Q: What is the target, and where does the binder sit on it?

A: It is a DinB family protein from Flavobacteriaceae. The site is mostly helical, with a neighbouring loop. Structures and binding effects here are computed rather than measured, so they may be mistaken.

Q: The target sequence is MEKIFDILLKNRKILHDLLQNTPKEDLYKIPEGFNNNIWWNIAHVVVTPQLLVYGLSGLDYTIEEDLINTYRKGTFPEGEPTAQEVEKIAAYLFSTVKHIKLDYDQGRLNVENYKELTTSVNITLTSAEDAIAFSAYHEGIHLGAIRGLQKALAKDR

The starting minibinder, 90 residues long, is NKKMSNKELISALETVVSMMTKYIIELRKKQDKGKSTKKDKEILKKLEELFEKILDASEEYKKSGGKDEDLKKKLEELVEEAKEIIAELK

This is the structural model for those sequences.
């Protein structure tokens, strides 16, 4: 599991740099043919492990539920975030992974009644450990989506 | 000066992390609604900084195999600081 947490933190560093270095107009723009933007994908990466690790374990989330509901699967951008929301997501990029690791290492995620979920890529999650491992894959998908958005935005110039 | 067994430290860590998480969420919600006082903003900043230090110190102590007394003392001091802030919020 140590390698999985390393992968997660390294990907969160890439996303944090993207959040800091992408011009605001590109960050929030939805290019033709897309349903979301770079900002949504970054926020979605932050909130999704909350659902898969804590929600399916029957545990309280470690971030605001309103934030989760804004960026979970099936949502799309509704205007631009405030500077405060951007700052909050920037902090959560790192702190949410570190918090999951602490809870994992302390055995707090070893629950008897994890709600099994088969994902849209036909991977079945049967534990919080499975959800953590899946998050490394899922966050890579969204990094790829961001790269696609970047190419689309560059083409529109 | 707040020496703890490893079991006591782990228990205290769980308590302060849980409580800090709840207060940070509550204060961030208040800020999102534009209702934060200057004191609320100061407390939120202190909690956020301390929370990050606790998470990092806990990881460092774990990586030492739970055997580095300087790291244990650092984590104990951070946990006690958290308890003091939490007591002020009650």
């Amino acid at each position: 599991m140590e390698k999985i947490f390393d992968i997660l933190l390294k990907n969160r560093k890439i996303l944090h740099d993207l959040l800091q270095n992408t011009p605001k107009e590109d960050l929030y723009k939805i290019p033709e043919g897309f349903n979301n933007n770079i900002w949504w994908n970054i926020a979605h990466v932050v909130v999704t492990p909350q659902l898969l690790v804590y929600g399916l374990s029957g545990l309280d989330y470690t971030i605001e539920e309103d934030l989760i509901n804004t960026y979970r699967k099936g949502t799309f951008p509704e205007g631009e975030p405030t500077a405060q929301e951007v700052e909050k997501i920037a902090a959560y990029l790192f702190s949410t992974v570190k918090h999951i690791k602490l809870d994992y290492d302390q055995g707090r995620l070893n629950v008897e009644n994890y709600k099994e979920l088969t994902t849209s890529v036909n991977i079945t999650l049967t534990s919080a450990e499975d959800a953590i491992a899946f998050s490394a894959y899922h966050e890579g998908i969204h990094l790829g989506a961001i790269r696609g958005l970047q190419k689309a935005l560059a083409k529109d110039r | 000066n707040k020496k703890m067994s490893n079991k006591e430290l782990i228990s205290a860590l769980e308590t302060v992390v849980s409580m800090m998480t709840k207060y940070i969420i509550e204060l961030r919600k208040k800020q999102d609604k534009g209702k934060s006082t200057k004191k609320d903003k100061e407390i939120l900043k202190k909690l956020e900084e301390l929370f990050e230090k606790i998470l990092d110190a806990s990881e460092e102590y774990k990586k030492s195999g739970g055997k580095d007394e300087d790291l244990k003392k650092k984590l104990e001091e951070l946990v006690e600081e958290a308890k003091e802030i939490i007591a002020e919020l009650k």

How do they meet?

A: The binder's first helix runs past the target's Gln106, His99, Glu64 and Lys88. Its second faces the target stretch from Lys98 to Asp105.

Q: What happens when the binder's Glu14 goes to Met?

A: The mutant is predicted to bind more tightly. Met14 keeps the glutamate's contacts with the target's Gln106 and Arg108 and adds Leu102, which the binder's Leu55 lets go. A nonpolar side chain probably suits that leucine better. The mutation is kept.

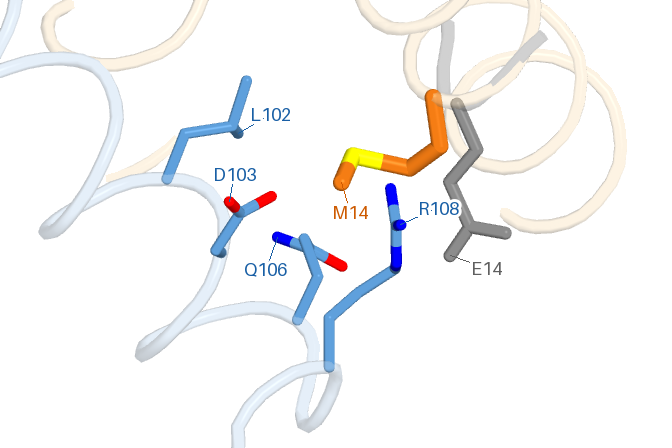
Glu14 to Met near Leu102, Asp103, Gln106 and Arg108, with the old side chain gray, the new one orange and target residues blue. Throughout, dashed lines are the polar contacts of just the one model drawn; a bond that most other predictions lack is treated as absent in the text.

Q: Next come Ile10 to Gly, Gln31 to Ile, Leu55 to Phe and Leu89 to Ala.

A: Computed binding goes up, and all four carry forward. Leu55 lay against the target's Ser95 and Lys98; Phe55 spans Lys98, Lys101 and Leu102, plausibly covering more nonpolar surface. Gly10 nearly loses the target's Gln106, Ile31 stays against its Gln84, and position 89 has no steady contact. No single mutation can take the credit.

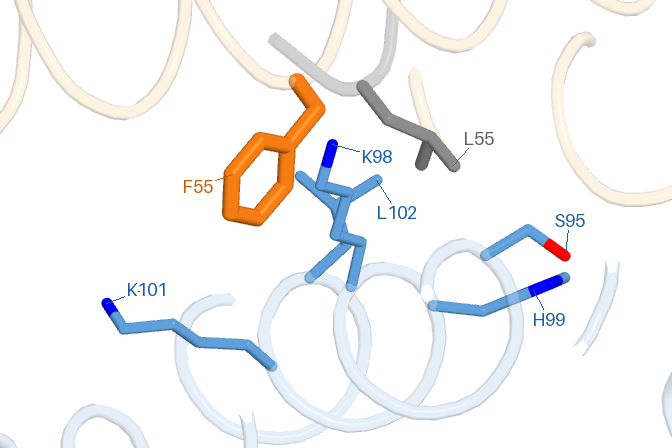
Leu55 to Phe beside the target's Ser95, Lys98, Lys101 and Leu102.

Q: What about Met14 to Asp, Ser18 to Asp, Glu48 to Pro and Phe51 to Tyr?

A: This mutant is predicted to bind far more weakly. Asp14 gives up methionine's packing and sits near the target's like-charged Asp103. Tyr51 hydrogen-bonds to the target's His99 but loses phenylalanine's contacts with Ser95, Lys98 and Leu102, while proline may strain the second helix. A new salt bridge from Asp18 to the target's Arg108 apparently cannot compensate.

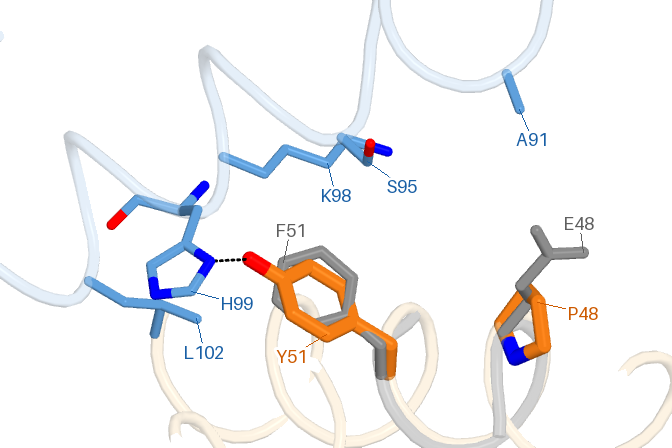
Phe51 to Tyr and Glu48 to Pro near the target's Ala91, Ser95, Lys98, His99 and Leu102.

Q: And Glu48 to Asp, Phe55 to Trp, Glu59 to Met and Lys62 to Asn?

A: Together they are expected to hurt. Met59 loses the salt bridge to the target's Lys101, and Asn62 trades bridges to its Glu2 and Asp105 for a hydrogen bond to Asp105. Those losses may outweigh Trp55 reaching the target's Leu9. Position 48 makes little contact either way.

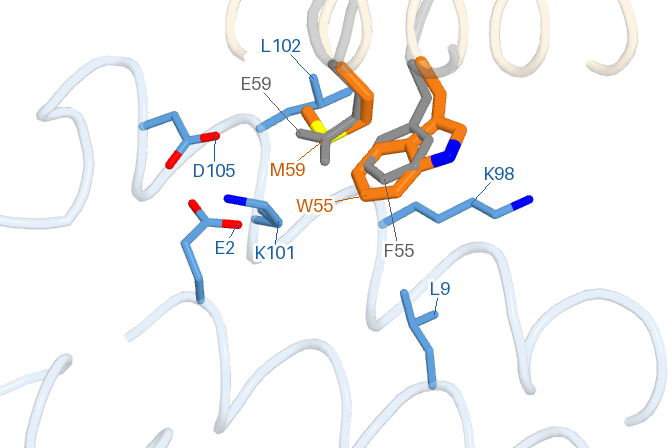
Phe55 to Trp and Glu59 to Met near the target's Leu9, Lys98, Lys101 and Leu102.

Q: Suppose Phe51 goes to Asp, Glu52 to Ser, Glu59 to Asp and Lys62 to Asp.

A: Computed binding drops sharply, and the binder has no reliable placement. Judging from the old contacts, Asp51 removes a well-packed ring, Ser52 forfeits a salt bridge to the target's Lys98, and Asp62 puts negative charge by its acidic Glu2 and Asp105.

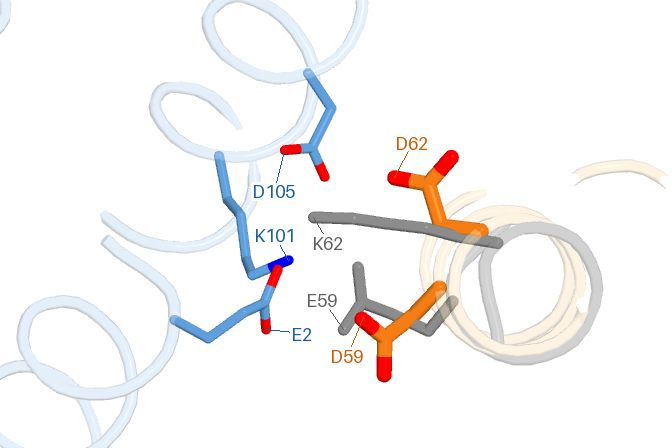
Lys62 to Asp and Glu59 to Asp, laid onto the earlier pose near the target's Glu2, Lys101 and Asp105.

Q: How do Ile25 to Val, Phe51 to His, Glu52 to Val and Ser58 to Glu fare?

A: Much weaker binding is predicted, with the pose uncertain. Ile25 had rested on the target's Ile63 and Glu64, and Glu52 had paired with its Lys98. Shortening both while making the ring at 51 more polar may remove too much support.

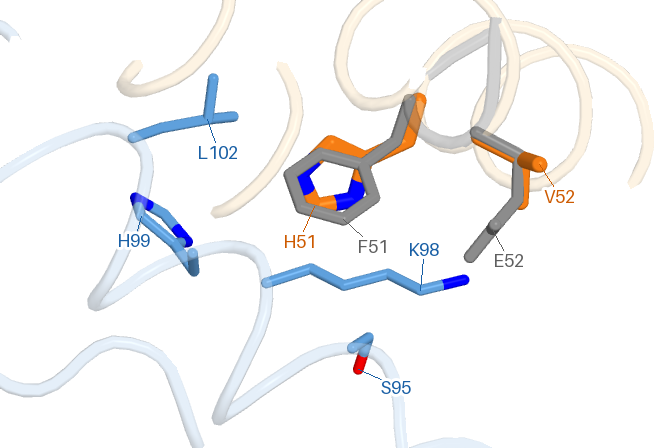
Phe51 to His and Glu52 to Val, overlaid on the earlier pose by the target's Ser95, Lys98, His99 and Leu102.

Q: Now take Thr21 to Asn, Arg28 to Tyr, Asp32 to Glu and Ile85 to Ala.

A: These are expected to help, and they join the best design so far. Asn21 hydrogen-bonds to the backbone of the target's Thr62, where threonine only made contact. Tyr28 gives up arginine's salt bridge to the target's Glu87 but lies against both Lys88 and Tyr92. The longer Glu32 keeps its bridge to Lys88 and also leans on it. Ala85 is away from the interface. Any of these could contribute.

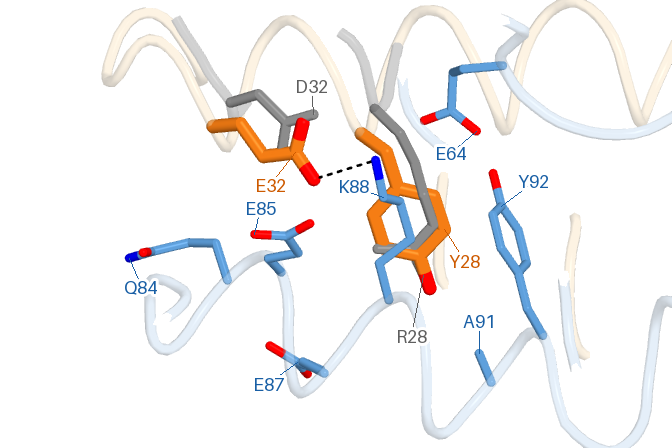
Arg28 to Tyr and Asp32 to Glu near the target's Glu64, Glu87, Lys88 and Tyr92.

Q: What does Tyr28 to Asp do alone?

A: It is predicted to bind more weakly. The ring's contacts with the target's Lys88 and Tyr92 vanish, and aspartate sits near its negative Glu64. Lost packing and repulsion probably both matter.

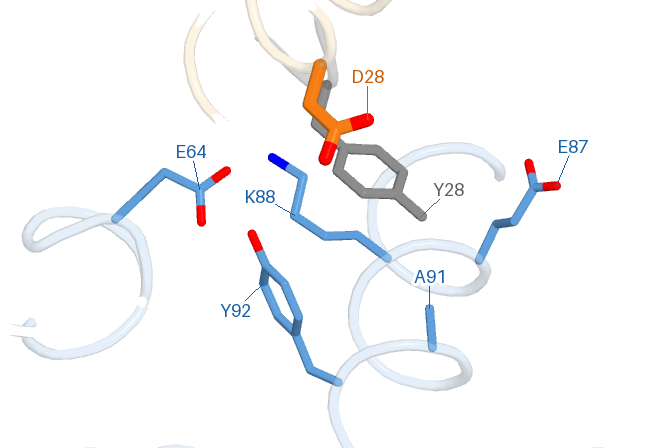
Tyr28 to Asp beside the target's Glu64, Lys88 and Tyr92.

Q: And Ser58 to Ala?

A: Computed binding hardly moves, so the serine stays. Either side chain only grazes the target's Leu102, suggesting the hydroxyl does little.

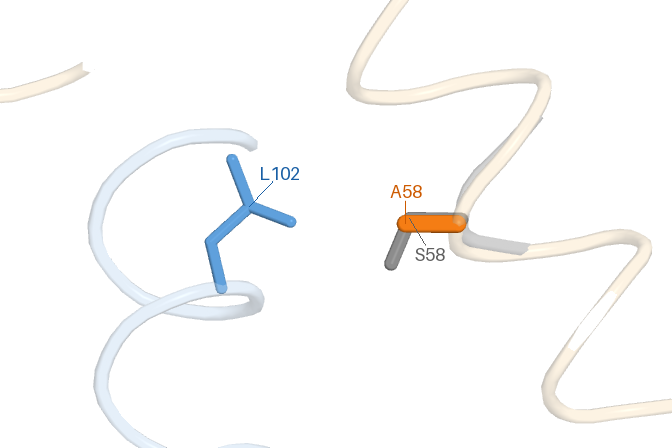
Ser58 to Ala beside the target's Leu102.

Q: What of Val17 to Thr, Glu52 to Met, Phe55 to Tyr and Lys62 to Arg?

A: Computed binding goes down. The more polar Thr17 pulls away from the target's His99 and Leu102, and Met52 touches its Ser95 and Lys98 without the old salt bridge. Tyr55 and Arg62 preserve their predecessors' contacts, so the first two are likelier causes.

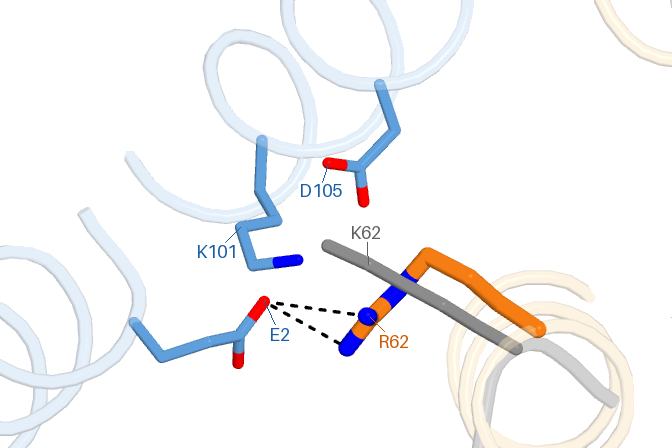
Lys62 to Arg near the target's Glu2, Lys101 and Asp105.

Q: Then Glu32 to Met, Phe51 to Tyr, Phe55 to Ala and Lys62 to Tyr?

A: They are expected to hurt badly, and no trustworthy pose emerges. Both phenylalanines against the target's Lys98 and Leu102 are altered, and the charges that bridged to its Lys88, Glu2 and Asp105 are gone. The blame cannot be divided.

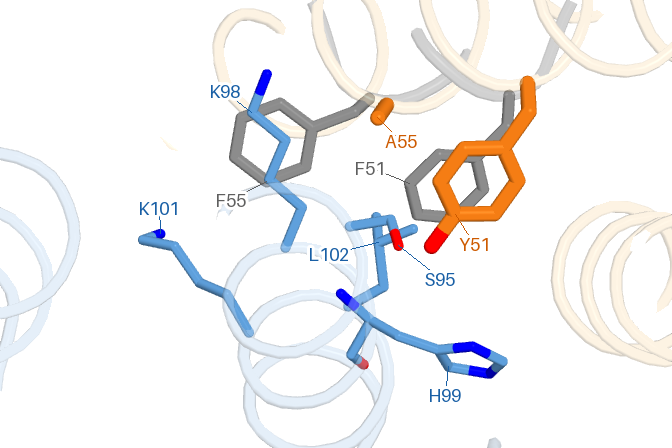
Phe51 to Tyr and Phe55 to Ala, placed on the earlier pose near the target's Lys98, His99, Lys101 and Leu102.

Q: How about Glu26 to Lys, Glu42 to Ala, Glu52 to Asp and Ala82 to Gly?

A: Predicted binding is about the same, and none is kept. Asp52 retains the salt bridge to the target's Lys98, so charge may matter more than length there. The other positions make no lasting contact with the target.

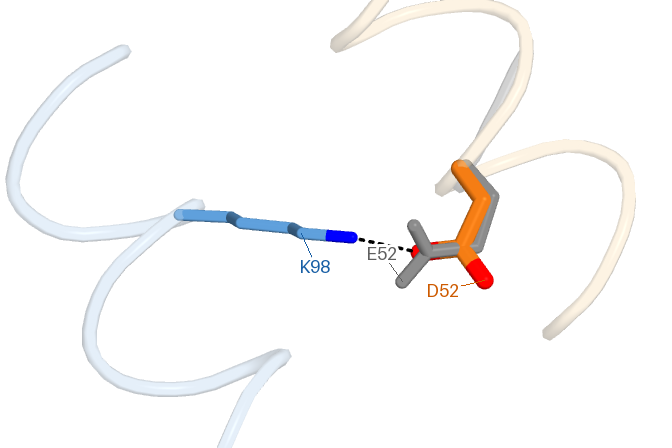
Glu52 to Asp beside the target's Lys98.

Q: Consider Asn21 to Asp, Tyr28 to Val, Phe51 to Gln and Phe55 to Arg.

A: The mutant is predicted to bind far more weakly, and its position is unclear. The aromatic packing at 28, 51 and 55 is removed. Arg55 would bring positive charge toward the target's Lys98 and Lys101, and aspartate lacks the amide with which Asn21 probably bonded to the Thr62 backbone.

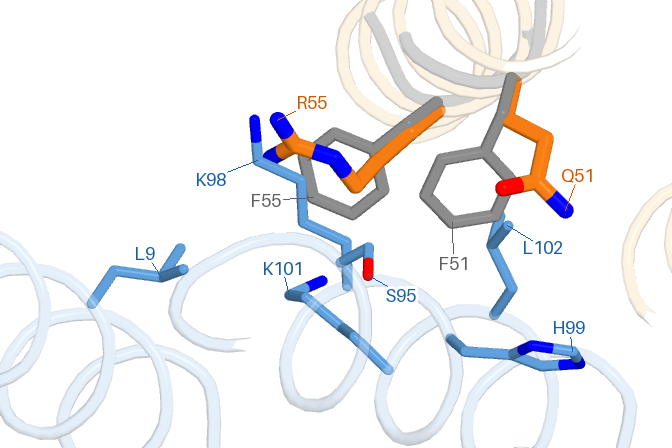
Phe51 to Gln and Phe55 to Arg, superposed on the earlier pose near the target's Lys98, His99, Lys101 and Leu102.

Q: What about Phe55 to Tyr by itself?

A: Computed binding is essentially unchanged, so phenylalanine remains. Tyrosine meets the same target residues, Lys98, Lys101 and Leu102. This suggests that the other mutations caused the loss in the earlier mutant containing Tyr55.

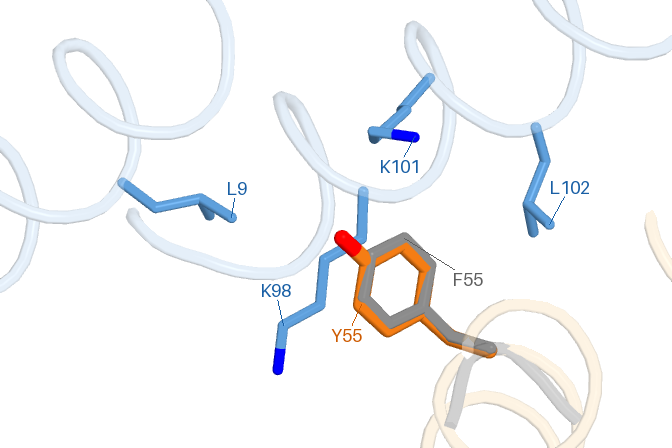
Phe55 to Tyr near the target's Leu9, Lys98, Lys101 and Leu102.

Q: And Gly10 to Arg, Met14 to Arg, Val17 to Ile and Glu59 to Gln?

A: They are expected to make little difference and are not adopted. Arg14 keeps only the target's like-charged Arg108, Ile17 loses its Leu102, and Arg10 just brushes its Gln106. Gln59 swaps a salt bridge for hydrogen bonds to the target's Lys101 and Asp105, shedding repulsion from Glu2 and Asp105. Gains may offset losses, but the contacts do not settle it.

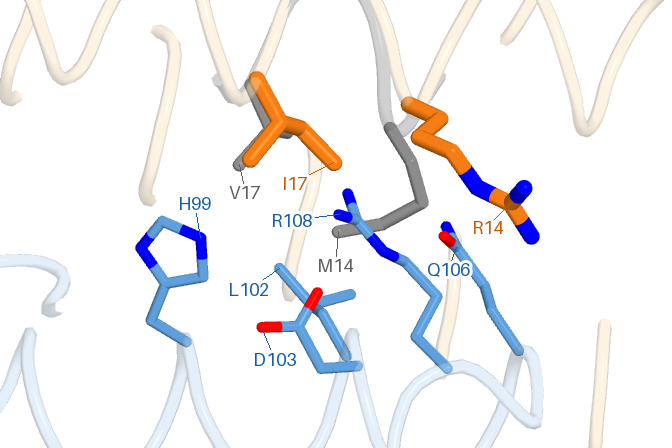
Met14 to Arg and Val17 to Ile near the target's His99, Leu102, Asp103, Gln106 and Arg108.

Q: What happens with Tyr28 to Asn, Glu32 to Leu, Glu59 to Lys and Lys62 to Asn?

A: Computed binding falls steeply. Asn28 loses the target's Tyr92, and Leu32 touches its Gln84 and Lys88 but cannot form a salt bridge. Lys59 leaves the interface, perhaps repelled by the target's Lys101, and Asn62 holds only a hydrogen bond to Asp105. Lost charge pairing on both helices is a plausible cause.

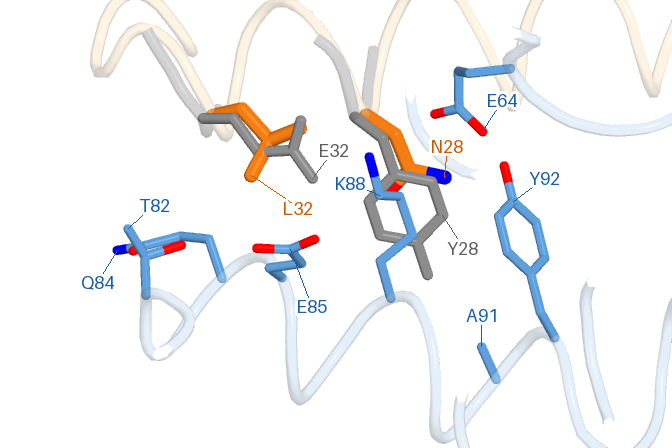
Tyr28 to Asn and Glu32 to Leu near the target's Glu64, Gln84, Lys88 and Tyr92.

Q: Which design is best overall?

A: The one carrying Gly10, Met14, Asn21, Tyr28, Ile31, Glu32, Phe55, Ala85 and Ala89. It is predicted to bind far more tightly than the start, with a confidently modelled interface.

Its sequence is NKKMSNKELGSALMTVVSMMNKYIIELYKKIEKGKSTKKDKEILKKLEELFEKIFDASEEYKKSGGKDEDLKKKLEELVEEAKEAIAEAK

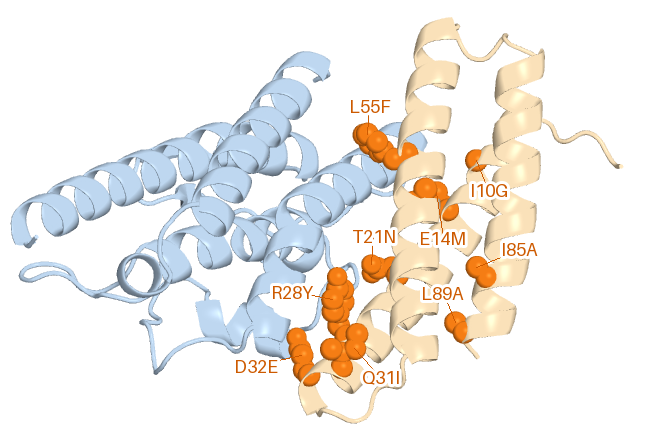
The final complex, with the target pale blue, the binder pale orange and side chains that differ from the start as orange spheres.

Q: So what does this target want from a binder?

A: The predictions favor nonpolar cover around the target's His99 and Leu102, from the binder's Met14, Val17, Phe51 and a Phe or Tyr at 55. Every mutant replacing Phe51 does far worse, though it never changes alone. Along the first helix, they favor Asn21 by the target's Thr62 backbone, Ile25 against Ile63, and Tyr28 against Lys88 and Tyr92.

Around that packing, they favor matched charges: Glu32 for the target's Lys88, an acid at 52 for Lys98, Glu or perhaps Gln at 59 for Lys101, and a positive residue at 62 for Glu2 and Asp105. They disfavor acids at 14 and 28, small or charged replacements for the aromatic rings, and removing several salt bridges at once. Most of this rests on grouped mutations; the clearest single effects are Met over Glu at 14 and Tyr over Asp at 28.